A tryptophan, set among tyrosines and a second tryptophan on a run of strands, is the most distinctive residue of this site. The target was a VCBS repeat-containing protein from Sphingobacteriales bacterium UPWRP_1, possibly just one domain of it, and the binder was a 65-residue minibinder. All the structures here, and every gain or loss reported, are computational estimates rather than measurements.

Target sequence: MKTVLFYFAGMLNKNTATALFLLFTIAANPARIFAQEGPESISYDPNDPSNIVRQWEGPWNNNEGWTYWKGTMANNTATWLFDNNQGERRIGYDLNNDGRYERWQEELTLPGKPALQVYHWDYNQDGTDNTIAWAEAGNWIEKVWDANYDGLFDSWCSYTQPGCVQFIAASDCNLAEQKRAFDAAYKAYLEAQQGNATTQKYYYLLYQREDLIFKICKNINMR

Starting binder: MSELMERAKRAIRKIKNPVIRDYFLSQLKIFNGSITKEQAKRIVKLIEDNGGNPDFFELFDILFD

The binder initially laid its second helix across the target from Ala74 to Tyr119, while its fourth helix met the two tryptophans, Trp121 and Trp140. Each candidate was built on the best design so far and compared with it.

## Candidate 1: positions 30, 57 and 60

Changing isoleucine 30 to leucine, phenylalanine 57 to tyrosine and phenylalanine 60 to arginine was expected to hurt badly, and no reliable pose emerged. Binder Phe60 had nestled against the target's Arg103, Tyr119, Trp121 and Trp140. A positive charge there seems a poor fit, though the other changes may have contributed.

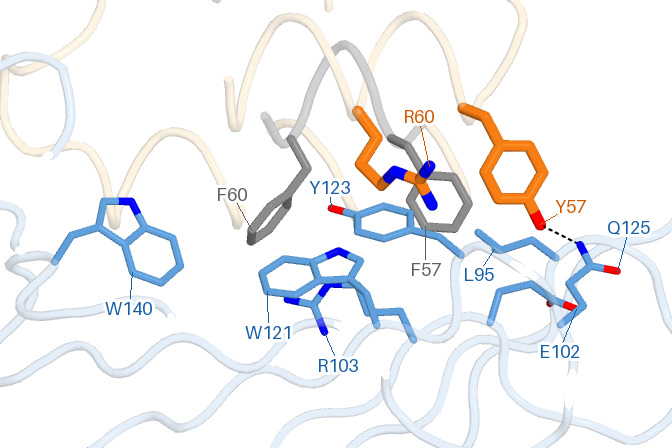
Tyr57 and Arg60 near target Arg103, Trp121, Tyr123 and Trp140, with old side chains gray, new ones orange and target residues blue. Each close-up shows one of several predicted models, with close polar atoms joined by dashes; the discussion ignores those that don't recur across predictions.

## Candidate 2: positions 22 and 64

With aspartate 22 to phenylalanine and phenylalanine 64 to methionine, the modelled interface improved, and both were kept. Binder position 22 had no stable contact before or after. Flexible Met64 retained the packing on target Trp121 and Trp140 and the backbone hydrogen bond to Tyr159, and also reached Lys143. Neither change was tested alone.

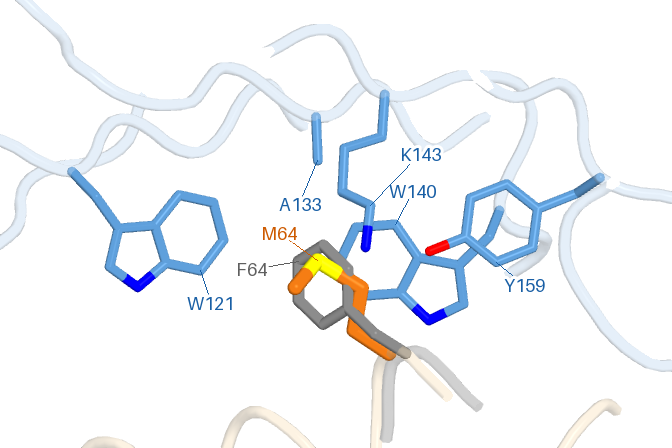
Phenylalanine 64 to methionine beside target Trp121, Trp140, Lys143 and Tyr159.

## Candidate 3: positions 31, 56 and 57

Phenylalanine 31 to glutamine, phenylalanine 56 to glutamate and phenylalanine 57 to methionine together were far inferior by the score. The binder could not be placed with confidence. Phe31 had covered the target's Tyr119, Ala135, Gly138 and Trp140, and Phe56 its Leu95 and Arg103, so polar replacements plausibly gave up useful nonpolar surface.

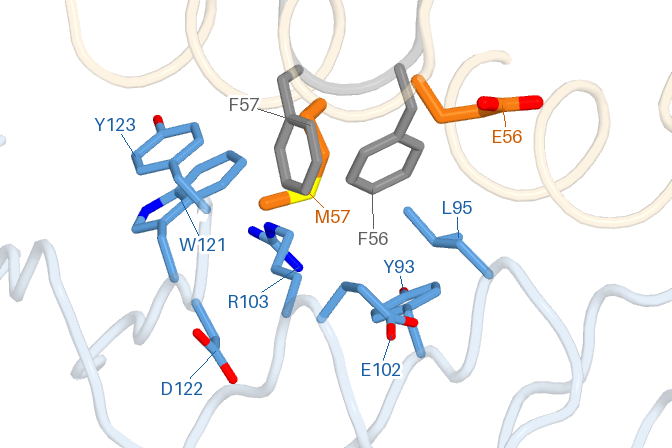
Glu56 and Met57 near target Leu95, Arg103 and Trp121.

## Candidate 4: positions 19, 31 and 57

A sharp drop in binding was predicted for valine 19 to aspartate, phenylalanine 31 to glutamine and phenylalanine 57 to tyrosine. Binder Val19 had rested on target Met73, Ala74, Thr77 and Thr79, where nothing would balance a buried carboxylate. Without a dependable pose, that remains one possible cause among several.

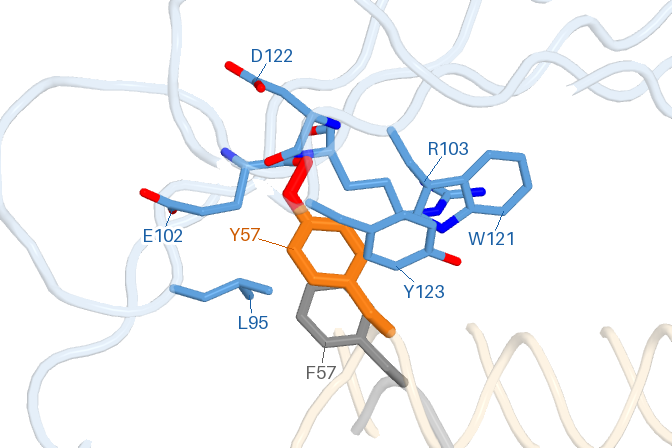
Phenylalanine 57 to tyrosine near target Leu95, Glu102, Trp121 and Tyr123.

## Candidate 5: positions 17 and 31

After asparagine 17 to arginine and phenylalanine 31 to tyrosine, the modelled interface deteriorated severely, leaving the pose uncertain. Binder Asn17 had hydrogen-bonded to target Thr77 and the Ala74 backbone, a short reach that arginine may not reproduce. The added hydroxyl at 31 could also have crowded the target's Ala135 and Gly138.

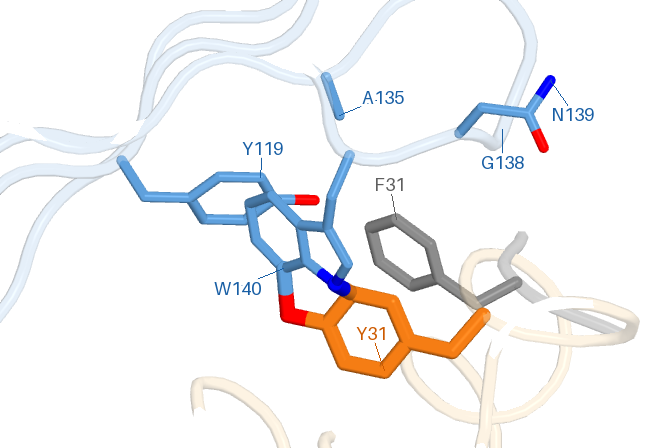
Phenylalanine 31 to tyrosine beside target Tyr119, Ala135, Gly138 and Trp140.

## Candidate 6: positions 17, 19 and 57

Asparagine 17 to glutamine, valine 19 to isoleucine and phenylalanine 57 to valine were expected to hurt greatly, again with no trustworthy pose. The first two each added a carbon where the binder sat close to target Ala74 and Thr77. Space may be tight there, although the ring at 57 was lost too.

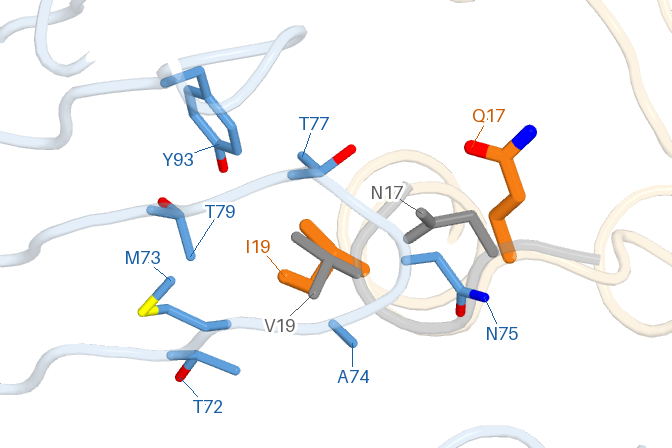
Gln17 and Ile19 near target Met73, Ala74, Thr77 and Thr79.

## Candidate 7: position 2

Serine 2 to glutamate was inferior by the score. Neither residue, in a loop at the start of the binder, held a lasting contact with the target, so the contacts don't explain this.

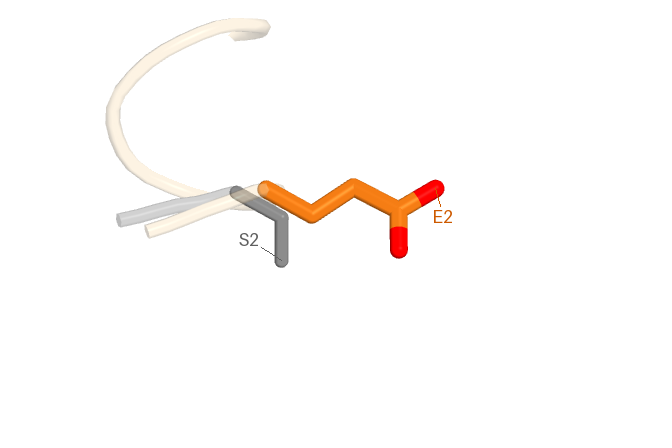
Serine 2 to glutamate, with no target residue close enough to draw.

## Candidate 8: positions 18 and 57

Proline 18 to arginine with phenylalanine 57 to tyrosine was predicted to diminish binding heavily, and gave no convincing pose. Binder Pro18 had fitted against target Asp45, Val53 and Ala74. Proline is compact and suits a helix's first turn, so arginine may have spoiled that fit, but Tyr57 cannot be ruled out.

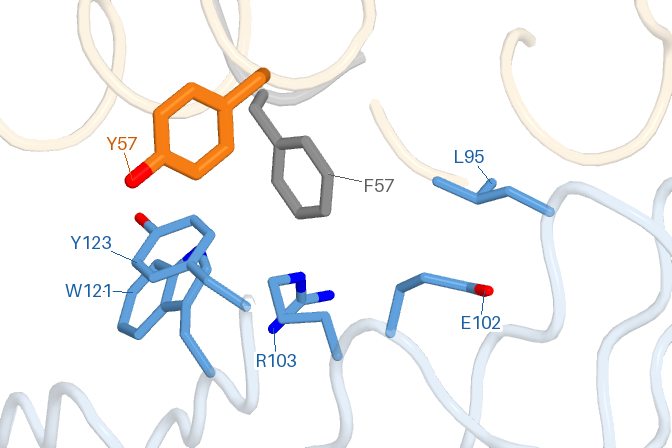
Phenylalanine 57 to tyrosine, laid onto the earlier pose, near target Leu95, Trp121 and Tyr123.

## Candidate 9: position 19

Valine 19 to alanine made the modelled interface deteriorate. The smaller residue left target Met73 and Ala74, touched Thr77 and Ala78, and made a backbone hydrogen bond to Thr79. Binder Phe22 reached target Lys70 and Thr79, but contacts with target Asp45, Asn47 and Asn51 disappeared. The helix apparently shifted at a net cost.

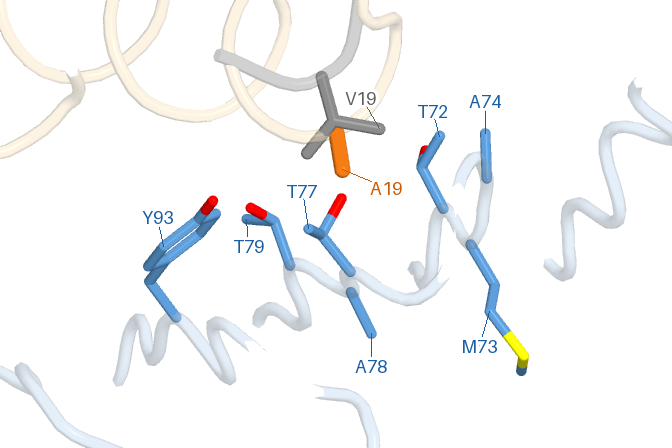
Valine 19 to alanine beside target Ala74, Thr77, Ala78 and Thr79.

## Candidate 10: position 26

Serine 26 to tyrosine was expected to hurt. Where the binder's serine had made no consistent contact, tyrosine lay against target Ile91 and Glu107 and hydrogen-bonded to Arg89 and Glu107. Those contacts look favorable and don't account for the result.

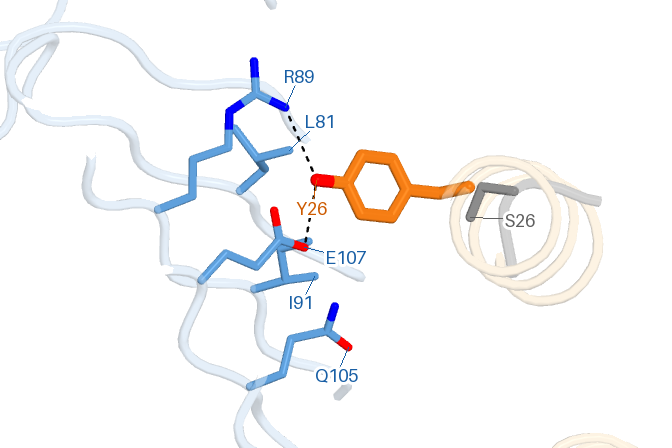
Serine 26 to tyrosine near target Arg89, Ile91 and Glu107.

## Candidate 11: position 57

Phenylalanine 57 to aspartate was predicted to boost binding and was carried forward. The binder's ring had lain against target Leu95, Glu102, Trp121 and Tyr123. Aspartate instead formed a salt bridge with target Arg103, which lost its hydrogen bond to binder Tyr23. Charge pairing seems to have been worth more than that packing. The tyrosine, methionine and valine tried here, always alongside other changes, offered no such charge.

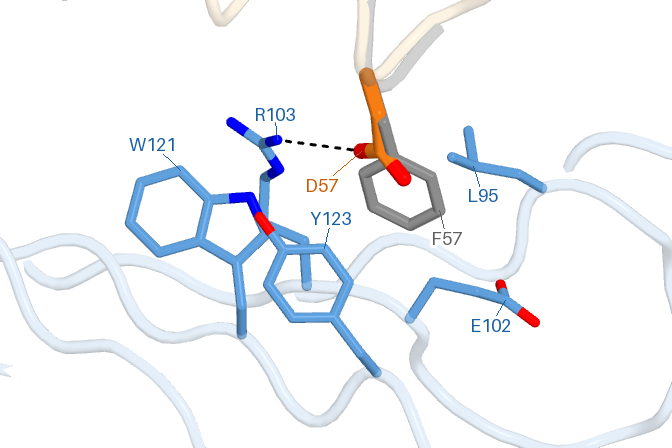
Phenylalanine 57 to aspartate near target Arg103, Trp121 and Tyr123.

## Candidate 12: position 60

On its own, phenylalanine 60 to leucine was far inferior by the score. The binder's phenylalanine had spanned target Tyr119, Trp121 and Trp140, whereas leucine reached only Trp121. Contacts with target Asn47 also vanished. This aromatic cluster appears to need a broad ring, consistent with the poor showing of the candidate containing Arg60.

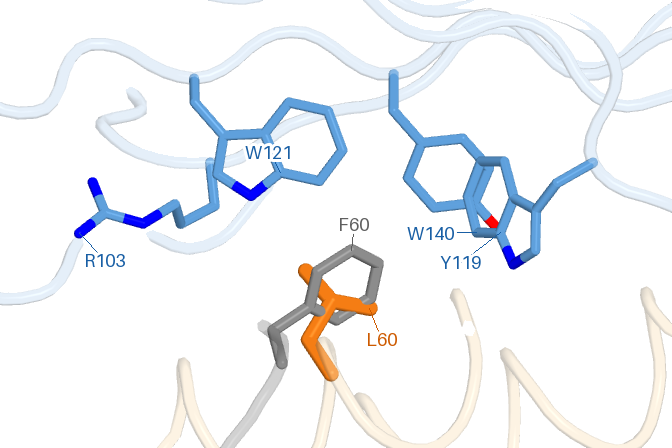
Phenylalanine 60 to leucine among target Tyr119, Trp121 and Trp140.

## Candidate 13: positions 19, 21 and 64

The modelled interface deteriorated drastically with valine 19 to tyrosine, arginine 21 to phenylalanine and methionine 64 to phenylalanine. No pose was credible. The binder lost the arginine that had paired with target Asp45, and a large ring may not have fitted valine's place by target Ala74 and Thr77. The effects cannot be separated.

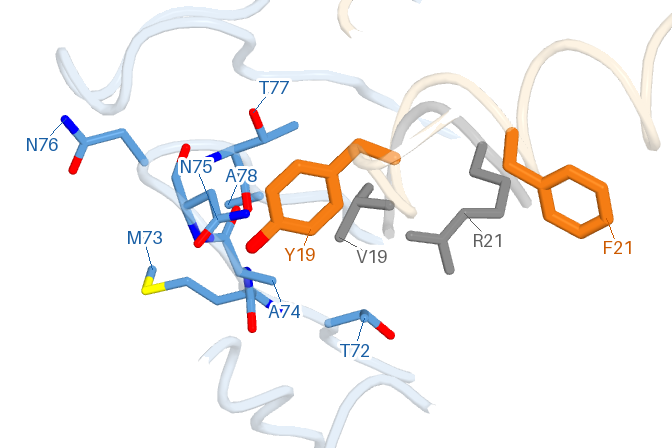
Tyr19 and Phe21, laid onto the earlier pose, near target Met73, Ala74 and Thr77.

## Candidate 14: positions 15 and 56

Isoleucine 15 to arginine plus phenylalanine 56 to tyrosine was expected to hurt substantially, and the binder's placement became unreliable. Ile15, in a binder loop, had only grazed target Asn47, while Phe56 had leaned on target Leu95 and Arg103. Either a disturbed binder fold or an awkward hydroxyl could be responsible.

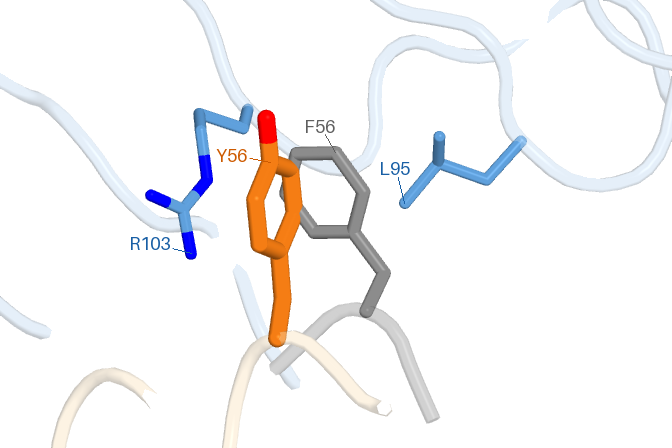
Phenylalanine 56 to tyrosine, laid onto the earlier pose, beside target Leu95 and Arg103.

## Candidate 15: position 26

Serine 26 to tyrosine, now made alongside Asp57, was superior by the score and was retained. The ring again met target Ile91 and Glu107, with hydrogen bonds to Arg89 and Glu107, and this time also reached Leu81. Binder Val19, Phe22 and Tyr23 gained packing as contacts with target Asp45, Asn47 and Asn51 fell away. Only position 57 differed from candidate 10, so Asp57 perhaps let the helix settle more fully onto the strands.

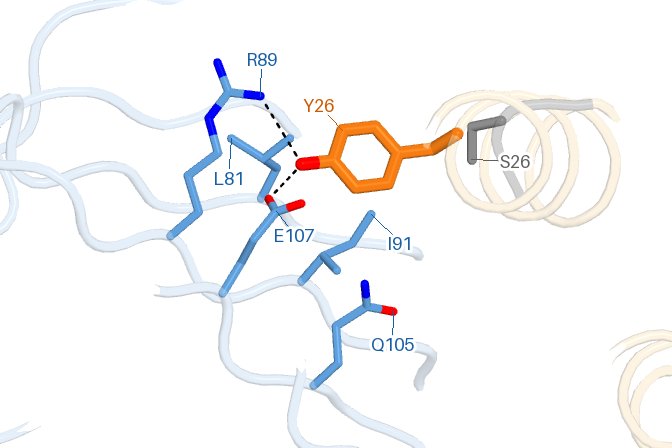
Serine 26 to tyrosine near target Leu81, Arg89, Ile91 and Glu107.

## Candidate 16: positions 6, 19 and 29

Stronger binding was predicted for glutamate 6 to lysine, valine 19 to alanine and lysine 29 to glycine, and all three stayed. Binder positions 6 and 29 had no persistent target contact either way. Ala19 touched less than valine had, keeping target Thr72 and Ala78, but made a backbone hydrogen bond to Thr79. Binder Pro18 gained target Thr72 and Phe22 gained Leu81, while Tyr26 lost its bond to target Arg89.

The contacts around target Asn47 that alanine had cost in candidate 9 were already gone, so it may have been cheaper here. Its own share is unknown.

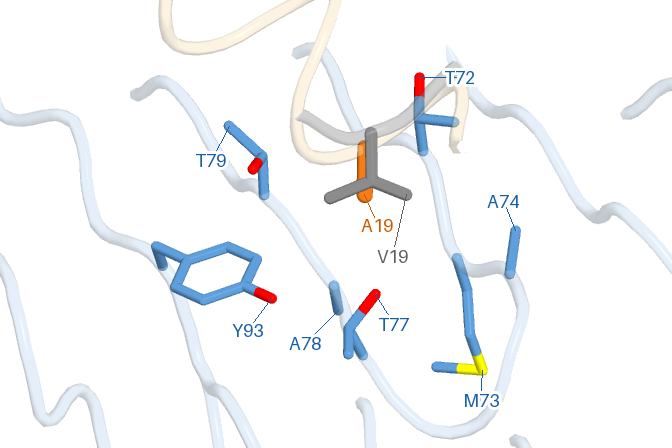
Valine 19 to alanine beside target Thr72, Ala78 and Thr79.

## Candidate 17: position 30

With isoleucine 30 to arginine, the modelled interface deteriorated. The binder traded packing on target Gln117 for a salt bridge with Glu107, but brought a positive charge close to target Arg89. Binder Gln27 also lost target Tyr119, and Phe31 lost Ala135. Repulsion and displaced neighbors probably outweighed the new pairing.

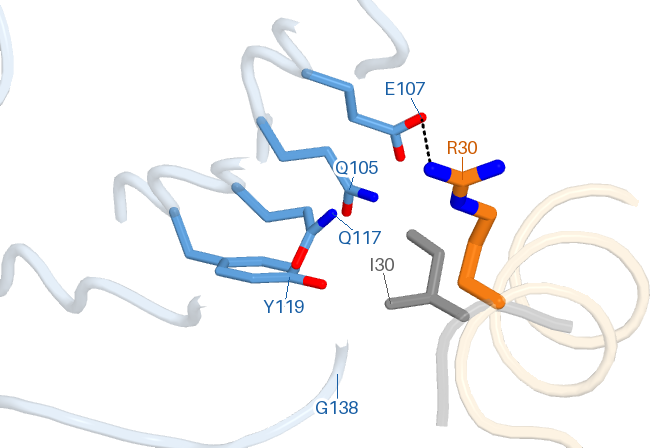
Isoleucine 30 to arginine near target Glu107, Gln117 and Tyr119.

## Candidate 18: position 30

Isoleucine 30 to phenylalanine was predicted to diminish binding. The ring kept target Gln117 and added Glu107, yet binder Gln27 and Phe31 again lost their packing on target Tyr119 and Ala135, respectively. Since an uncharged residue did this too, bulk was probably a shared problem.

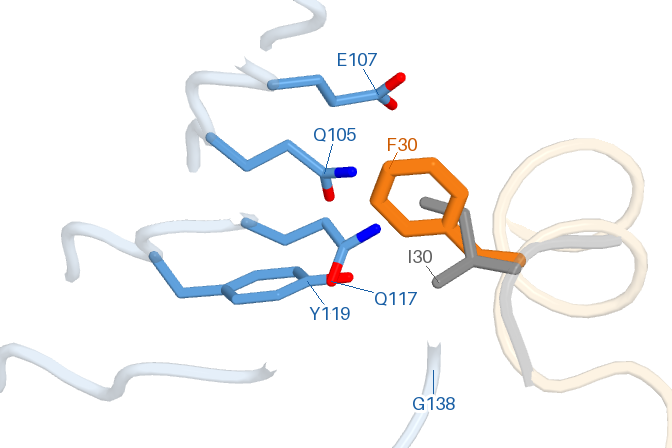
Isoleucine 30 to phenylalanine near target Glu107, Gln117 and Tyr119.

## What the predictions favor

Candidate 16 was the best design overall, far superior to the start by the score and with a confidently modelled interface. It carried Lys6, Ala19, Phe22, Tyr26, Gly29, Asp57 and Met64.

Final binder: MSELMKRAKRAIRKIKNPAIRFYFLYQLGIFNGSITKEQAKRIVKLIEDNGGNPDFDELFDILMD

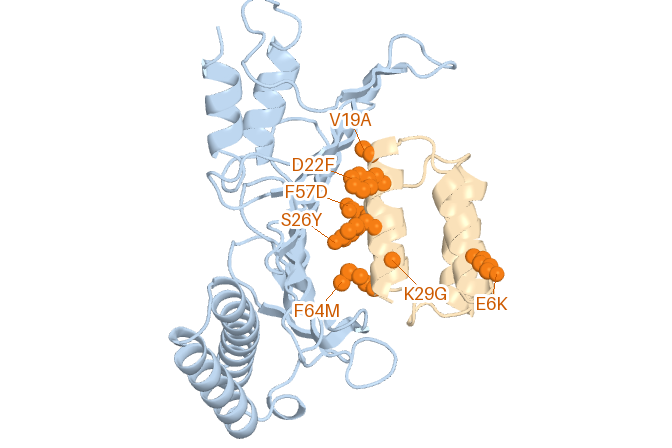
The whole final complex, target pale blue and binder pale orange, with side chains that differ from the start as orange spheres.

On the binder's fourth helix, the predictions favor phenylalanine at 60 against target Tyr119, Trp121 and Trp140, and aspartate at 57 to pair with target Arg103. Methionine at 64 fitted beside target Trp140 and Lys143. Phe56, and Phe31 on the second helix, look worth keeping, though they were only replaced in combinations.

Along the second helix, the models favor compact residues at 17 to 19 near target Thr72 to Thr79, followed by aromatic rings at 22, 23 and 26 over the target's Thr79, Leu81, Ile91 and Tyr93. Gln27 supplied hydrogen bonds to target Gln105 and Tyr119. Tyr26 was predicted to help only with Asp57 present, and Ala19 was favored only as part of a later combination.

The predictions argue against losing the ring at 60, enlarging Ile30 or putting positive charge near target Arg89, and, less certainly, against bulky or charged side chains at 17 to 19.